Student: The target is a metazoan cullin neddylation domain-containing protein, with this sequence: GVKIQTVAAKGESEPERKETRNKVDEDRRHEIEAALVRIMKARKRMPHNLLVSDVTLQLKSRFLPSPVFIKKRIEGLIEREYLARTPEDRKIYIYLA

The starting antibody Fv, numbered sequentially along each chain, is: VH: DVQLQESGPSLVKPSQTLSLTCSVTGDSISFLAWSWIRKFPGNRLEYMGYVRRSGKTYYNPSLKSRISITRDTSKNQYYLDLNSVTTEDTATYYCANRPLDYWGQGTLVTVSA VL: DIVLTQSPATLSVTPGNSVSLSCRASQSVSGFLHWYQQKSHESPRLLIKFASILDSGIPSRFSGSGSGTDFTLSINSVETEDFGMYFCQQDYTRNPTFGGGTKLEIK

Folding the sequences together gives this model.
Amino acid sequence: GVKIQTVAAKGESEPERKETRNKVDEDRRHEIEAALVRIMKARKRMPHNLLVSDVTLQLKSRFLPSPVFIKKRIEGLIEREYLARTPEDRKIYIYLA
Amino acid sequence: DVQLQESGPSLVKPSQTLSLTCSVTGDSISFLAWSWIRKFPGNRLEYMGYVRRSGKTYYNPSLKSRISITRDTSKNQYYLDLNSVTTEDTATYYCANRPLDYWGQGTLVTVSA
Amino acid sequence: DIVLTQSPATLSVTPGNSVSLSCRASQSVSGFLHWYQQKSHESPRLLIKFASILDSGIPSRFSGSGSGTDFTLSINSVETEDFGMYFCQQDYTRNPTFGGGTKLEIK
């Protein structure tokens, strides 16, 4: 059966567990974004699949980022204009500045 | 490689419009986003706004009713217009790309009667 | 609006010693926090982007760390050319903001 209390430590309430999960998620977002910027600053231009692979390789010793989460971080970097999609192929990104 | 230079008046009277030009060399302005920043006496920086590659603008809410950022890709220039200035708008005005790794030299604009 | 609070406002240091400058955001900016140096009579210069990535041409004695709300710029073995103003800047939101600055001065 499923145990409702299996992960609860005596000193952690539901708000404290949610705060901890939010901090871990935020740290992982930062690591993915930093890796993306580092790779793209060096490469200038990359296809999506190769960029995802390179980020995954850089981070695998700390956590395994999902491709969907990486794509969401790429879309955020495009929104902020650190990256752009090329006009000729939307699967290719370029580094801006 | 990319160079930015501000130009415009150094003295503006209260209630007038402050108009500045940023001339960009070394790259086309249509490939990047471009910003205006100002530094007040006392070393406080304010991000005034930017224009994206698409032409869409984002403005600091404190300036939204008074500010306009436009560009002319054929002249490789972008512009700041700040309406209805007061002495509180006295500052050094900088143009810069986004994400702020190329900056102009800055131009001091004094608002005084 | 996201307020960035820098501390201390002024930091006096003897060249050769190391320092840390703090930037605290009023809400999370994830890793979208950048550091700039401005010396007297110069334009600002980008030092660190995305909290921890050193910009090209910046000496390795500069480093950055942090995420979310708490960020640190460290200068290992301060040199005389390092004195001046230091600003943090977030661009997590569509309304980017600067911190109030830290003045690094000779002790």

Tutor: All structures and changes in binding here come from computation, not measurement.

Student: The first trial is L:Ile53→Asn in CDR-L2, with L: marking the light chain, H: the heavy chain and no prefix the target. The isoleucine rests against Ala34 and Val37. Is predicted binding stronger or weaker?

Tutor: Much stronger, and this becomes the baseline. The asparagine gives up Val37 but hydrogen-bonds to the Ala34 backbone and to Arg38, lying against both. Its amide probably satisfies polar groups on this helix that a hydrocarbon cannot.

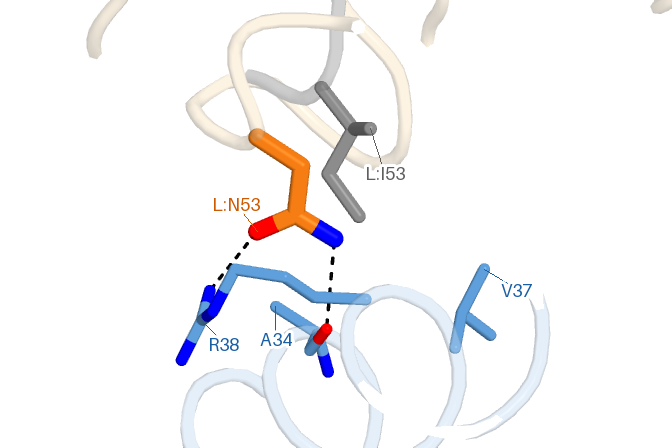
L:Ile53→Asn beside Ala34, Val37 and Arg38, with the old side chain gray, the new one orange and target residues blue. Each close-up shows one of several predicted models, with close polar atoms joined by dashes; some don't hold up in repeat predictions, and the text doesn't count them.

Student: L:Phe50, in the same loop, touches Glu33, Ala34, Val37, Leu77 and Tyr82. Is the L:Phe50→Met variant worth pursuing?

Tutor: Yes, it is predicted to bind better, and it is carried forward. Methionine keeps Glu33, Ala34 and Val37 but lets go of Leu77 and Tyr82. The contacts alone don't explain the gain; perhaps a flexible chain fits here more comfortably than a rigid ring.

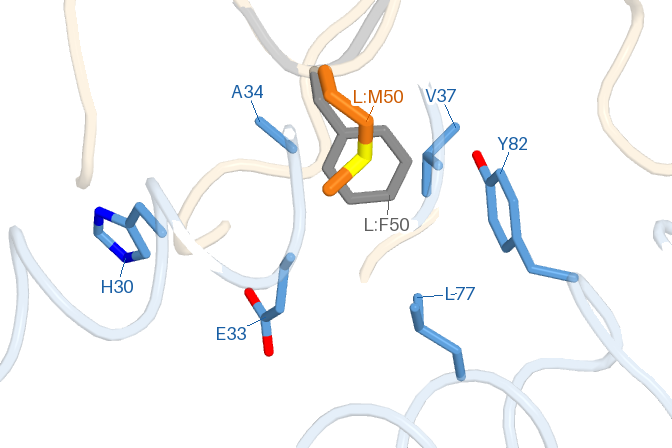
L:Phe50→Met among Glu33, Ala34, Val37, Leu77 and Tyr82.

Student: L:Gly31 in CDR-L1 grazes His30, and L:Arg94 in CDR-L3 has no stable partner. Can L:Gly31→Pro with L:Arg94→Leu be regarded as beneficial?

Tutor: No, the pair is predicted to be highly detrimental, so the baseline stays. Proline meets Ala34 and leucine meets Glu79, but the binder shifts, and heavy-chain contacts with Leu96 and Tyr82 are lost. Proline may constrain the loop, or leucine may suit its acidic neighbour poorly; this trial cannot separate them.

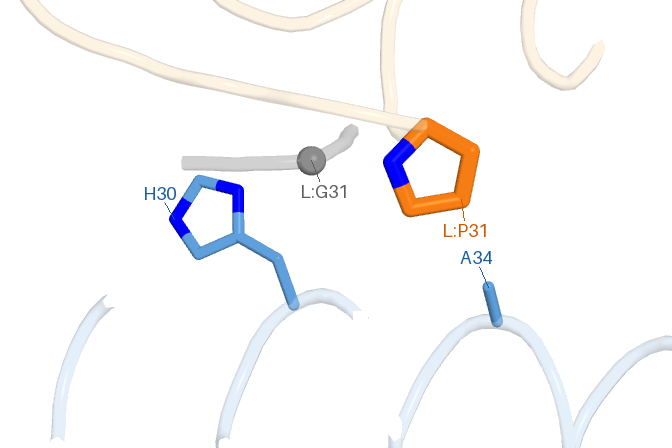
L:Gly31→Pro near His30 and Ala34.

Student: L:Asp55 in CDR-L2 forms a salt bridge with Lys41. Would L:Asp55→Gly make the binder better?

Tutor: Probably not; it looks worse in the prediction and is dropped. Glycine makes no lasting contact, and nearby L:Asn53 stops nestling against Ala34. The lost charge pair is the likely cause.

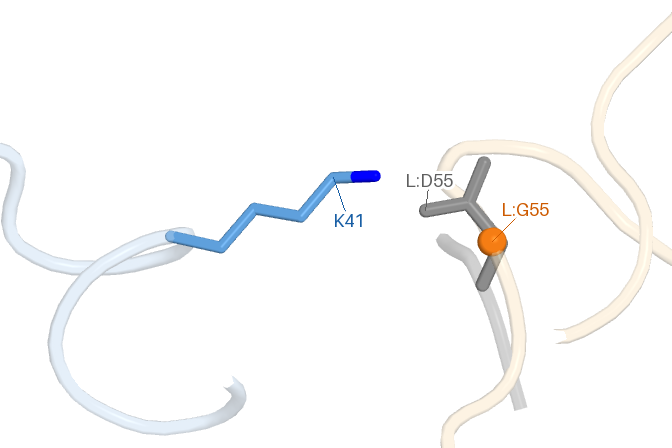
L:Asp55→Gly opposite Lys41.

Student: In CDR-H1, H:Phe31 brushes Leu96 and H:Ala33 brushes Glu81. With H:Phe31→Arg and H:Ala33→His together, should we expect stronger or weaker binding?

Tutor: Stronger, and both join the baseline. The arginine still only skims Leu96, while the histidine hydrogen-bonds to the Glu81 backbone and lies against Glu81 and Leu96. A polar ring plausibly fills space that alanine leaves open, though neither substitution can be credited alone.

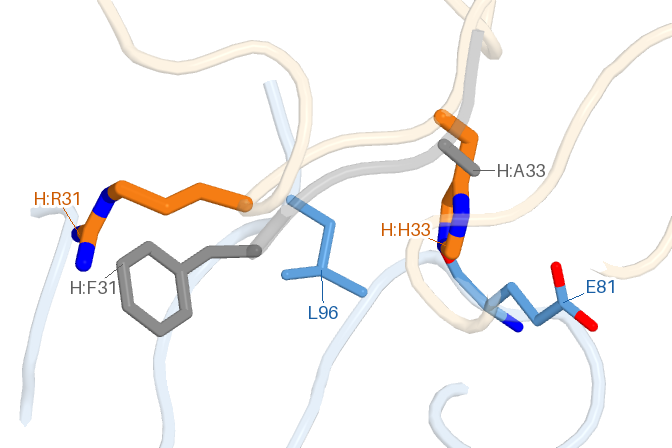
H:Ala33→His and H:Phe31→Arg near Glu81 and Leu96.

Student: L:Met50 sits against Glu33, Ala34 and Val37, and L:Arg94 now just reaches Glu79 and Glu81. Is L:Met50→Phe with L:Arg94→Lys worth pursuing?

Tutor: No, it is predicted to bind far worse, and neither is kept. The ring regains Leu77 and Tyr82, the lysine finds no steady partner, and L:Phe32 loses Glu33. The earlier gain with methionine makes the ring the likelier cause.

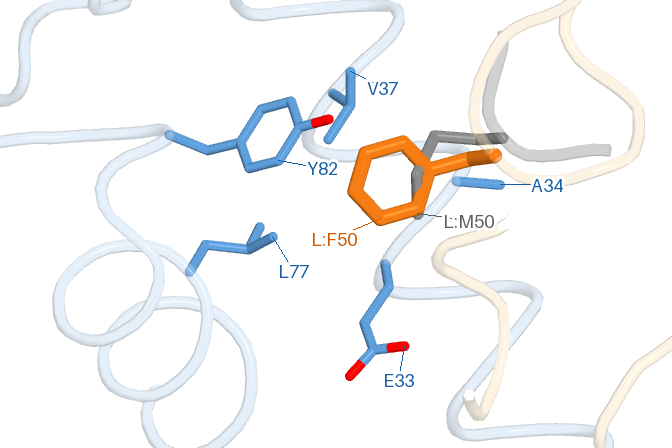
L:Met50→Phe with Glu33, Ala34, Val37, Leu77 and Tyr82.

Student: Can L:Met50→Phe alone, starting from those same helix contacts, be regarded as beneficial?

Tutor: No, it is strongly detrimental in the model, so methionine stays. Phenylalanine again adds Leu77 and Tyr82, and it is enough by itself to cause a large drop. Touching more residues need not mean fitting better.

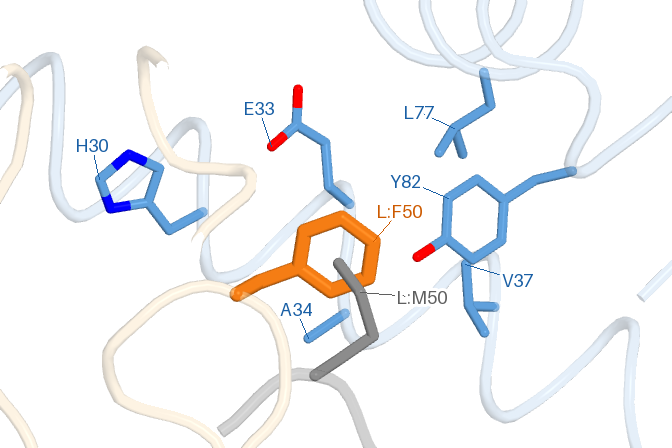
L:Met50→Phe alongside His30, Glu33, Ala34, Val37, Leu77 and Tyr82.

Student: And would L:Arg94→Lys alone, replacing that faint contact with Glu79 and Glu81, improve the binder?

Tutor: Probably not; predicted binding looks unchanged, and the baseline stands. Lysine engages nothing consistently, but arginine seems to offer little to lose. That further implicates phenylalanine in the paired trial.

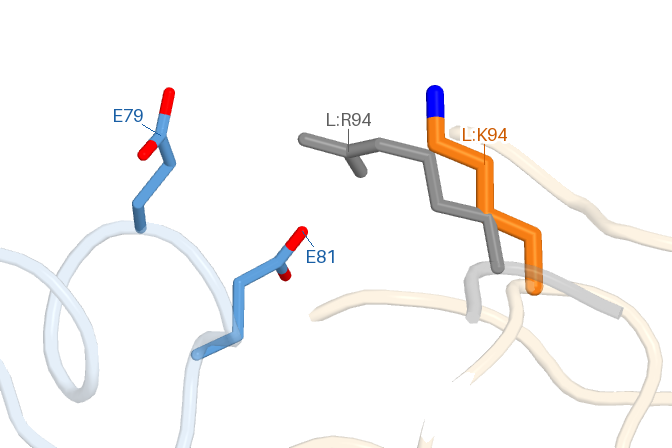
L:Arg94→Lys near Glu79 and Glu81.

Student: H:Arg53 in CDR-H2 leans on Leu96, and L:Met50 still lies along the helix. Pick the word for modelled binding with H:Arg53→Tyr plus L:Met50→Phe: stronger or weaker?

Tutor: Weaker, by a wide margin, so both are set aside. Tyrosine keeps Leu96 and phenylalanine reaches Leu77 and Tyr82, but L:Asn53 loses its hydrogen bonds to Ala34 and Arg38. Phenylalanine alone gives a large drop, so this says little about tyrosine.

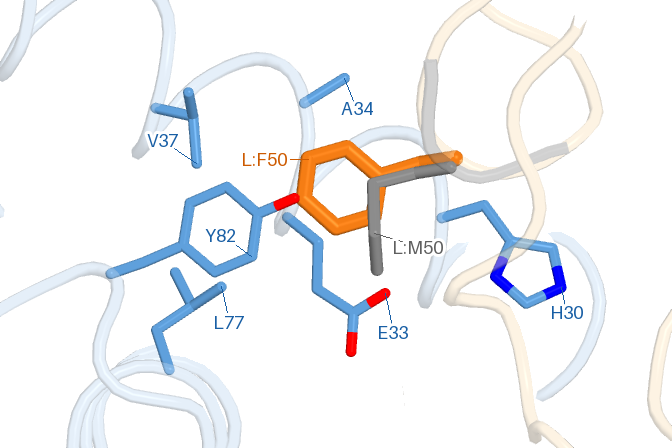
L:Met50→Phe, with the old binder laid onto the new pose, near Glu33, Ala34, Val37, Leu77 and Tyr82.

Student: L:Asn53 hydrogen-bonds to the Ala34 backbone and to Arg38, which it also lies against. Is the L:Asn53→Ser variant worth pursuing?

Tutor: No, the prediction has it binding much worse, and it is discarded. Serine retains only the hydrogen bond to Arg38. It is polar, but apparently too short to bridge both partners.

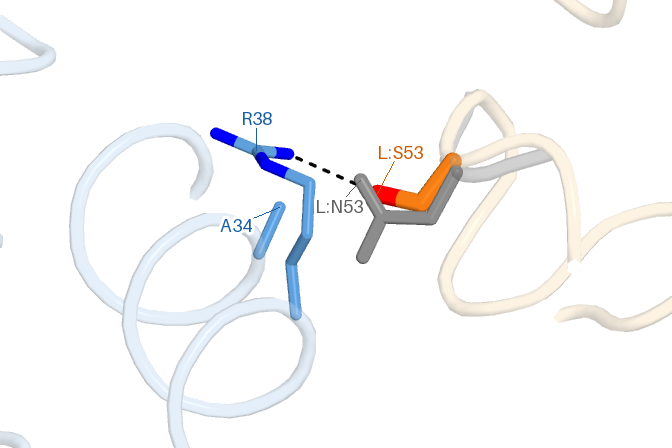
L:Asn53→Ser beside Ala34 and Arg38.

Student: Can L:Asn53→Ile, at that same link between Ala34 and Arg38, be regarded as beneficial?

Tutor: No, the computed effect is severely detrimental, and asparagine remains. Isoleucine touches Ala34, Val37 and Arg38 but hydrogen-bonds to none. Taken with serine, this suggests the site needs both reach and polarity.

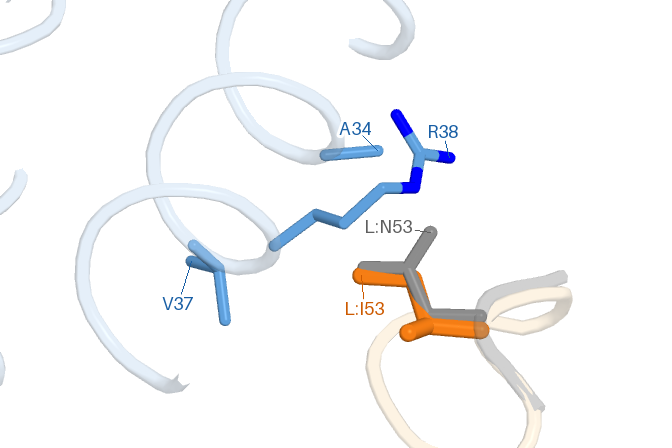
L:Asn53→Ile against Ala34, Val37 and Arg38.

Student: H:Pro99 in CDR-H3 rests on Tyr82 and Ala97, while L:Arg94 skims Glu79 and Glu81. Would H:Pro99→Gly with L:Arg94→Lys make the binder better?

Tutor: Probably not; it looks about the same in the model and is not adopted. Glycine only grazes Ala97, and lysine has no regular partner. H:Asp101 loses its salt bridge with Lys41, while H:Arg98 gains a hydrogen bond to the Glu81 backbone. Since lysine alone is neutral, proline appears dispensable, perhaps because the loop readjusts.

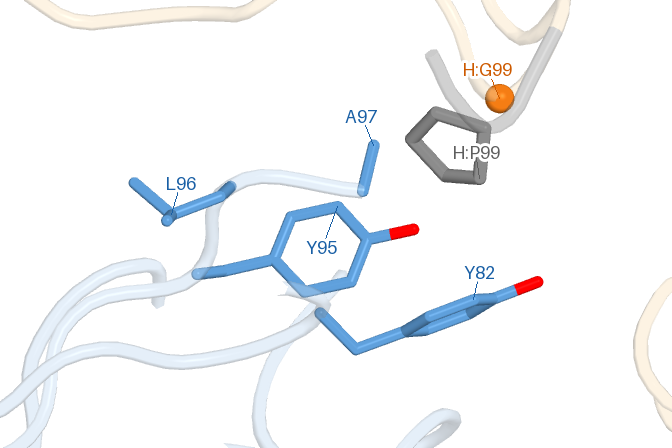
H:Pro99→Gly near Tyr82, Tyr95, Leu96 and Ala97.

Student: L:Tyr92 in CDR-L3 lies against Arg80 and hydrogen-bonds to it through its own backbone. Does L:Tyr92→Arg give stronger or weaker predicted binding?

Tutor: Weaker, so the baseline holds. The backbone bond and the contact survive, but a positive charge now sits close to Arg80, and H:Arg98 loses its bond to the Arg80 backbone. Repulsion between like charges is a likely reason.

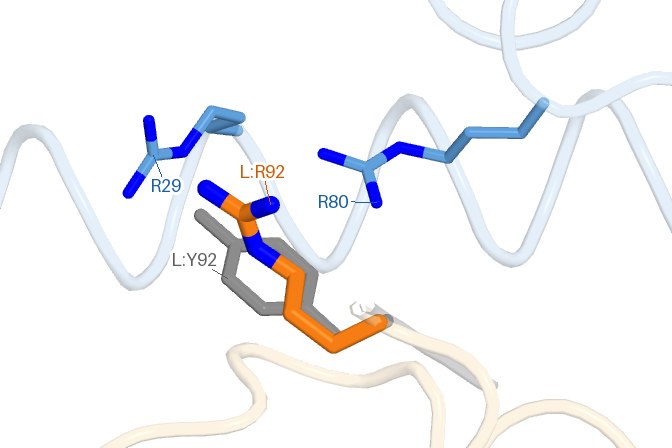
L:Tyr92→Arg near Arg29 and Arg80.

Student: H:Arg52 in CDR-H2 sits against Glu81 and forms a salt bridge with it. Is H:Arg52→Lys worth pursuing?

Tutor: Not for binding; that is predicted to be essentially unchanged, and arginine stays. Lysine keeps both the contact and the salt bridge, so either long, positive side chain seems to serve.

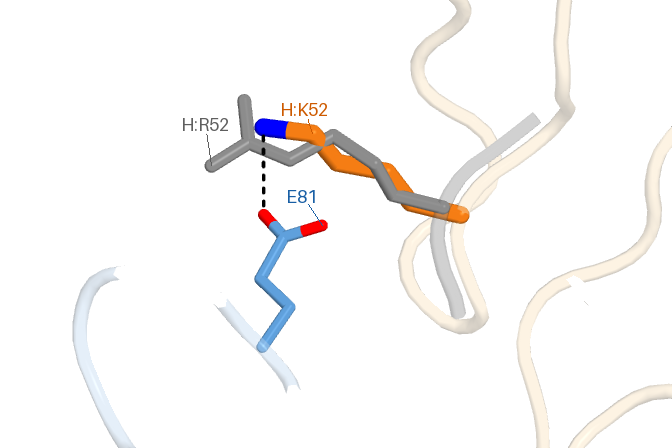
H:Arg52→Lys facing Glu81.

Student: H:Arg53 touches Leu96, and H:Pro99 touches Tyr82 and Ala97. Can H:Arg53→Tyr with H:Pro99→Gly be regarded as beneficial?

Tutor: No, the pair is inconsequential in the prediction and is not kept. Tyrosine preserves the Leu96 contact, and glycine leaves Tyr82 but forms a backbone-to-backbone hydrogen bond with Ala97. Both positions seem tolerant, though opposing effects could cancel.

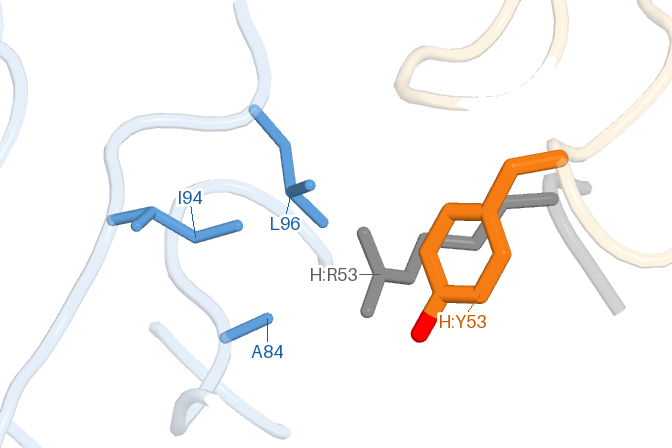
H:Arg53→Tyr near Ala84, Ile94 and Leu96.

Student: Which design is best overall?

Tutor: The one carrying L:Ile53→Asn, L:Phe50→Met, H:Phe31→Arg and H:Ala33→His. Its interface is confidently modelled, and it is predicted to bind far better than the start. Its sequence is: VH: DVQLQESGPSLVKPSQTLSLTCSVTGDSISRLHWSWIRKFPGNRLEYMGYVRRSGKTYYNPSLKSRISITRDTSKNQYYLDLNSVTTEDTATYYCANRPLDYWGQGTLVTVSA VL: DIVLTQSPATLSVTPGNSVSLSCRASQSVSGFLHWYQQKSHESPRLLIKMASNLDSGIPSRFSGSGSGTDFTLSINSVETEDFGMYFCQQDYTRNPTFGGGTKLEIK

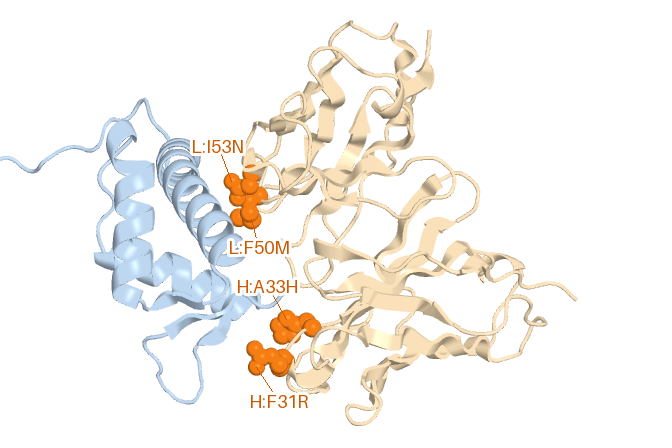
The whole final complex, with the target pale blue, the binder pale orange and the side chains that differ from the start as orange spheres.

Student: So what does this target want from a binder?

Tutor: Along the helix from Glu33 to Lys41, the predictions favor flexible, hydrophobic L:Met50 over Ala34 and Val37, the amide of L:Asn53 linking the Ala34 backbone to Arg38, and acidic L:Asp55 opposite Lys41.

Around Arg80 and Glu81, they favor uncharged L:Tyr92, accept arginine or lysine at H:52, and prefer H:His33 together with H:Arg31. Tyr82 is held by L:Phe32, L:His34 and L:Asp91, though no trial varies those. H:53, H:99 and L:94 appear to allow some change.

The predictions argue against phenylalanine at L:50, a short or purely hydrophobic side chain at L:53, removing the acid at L:55, placing a positive charge at L:92 beside Arg80, and combining L:Pro31 with L:Leu94.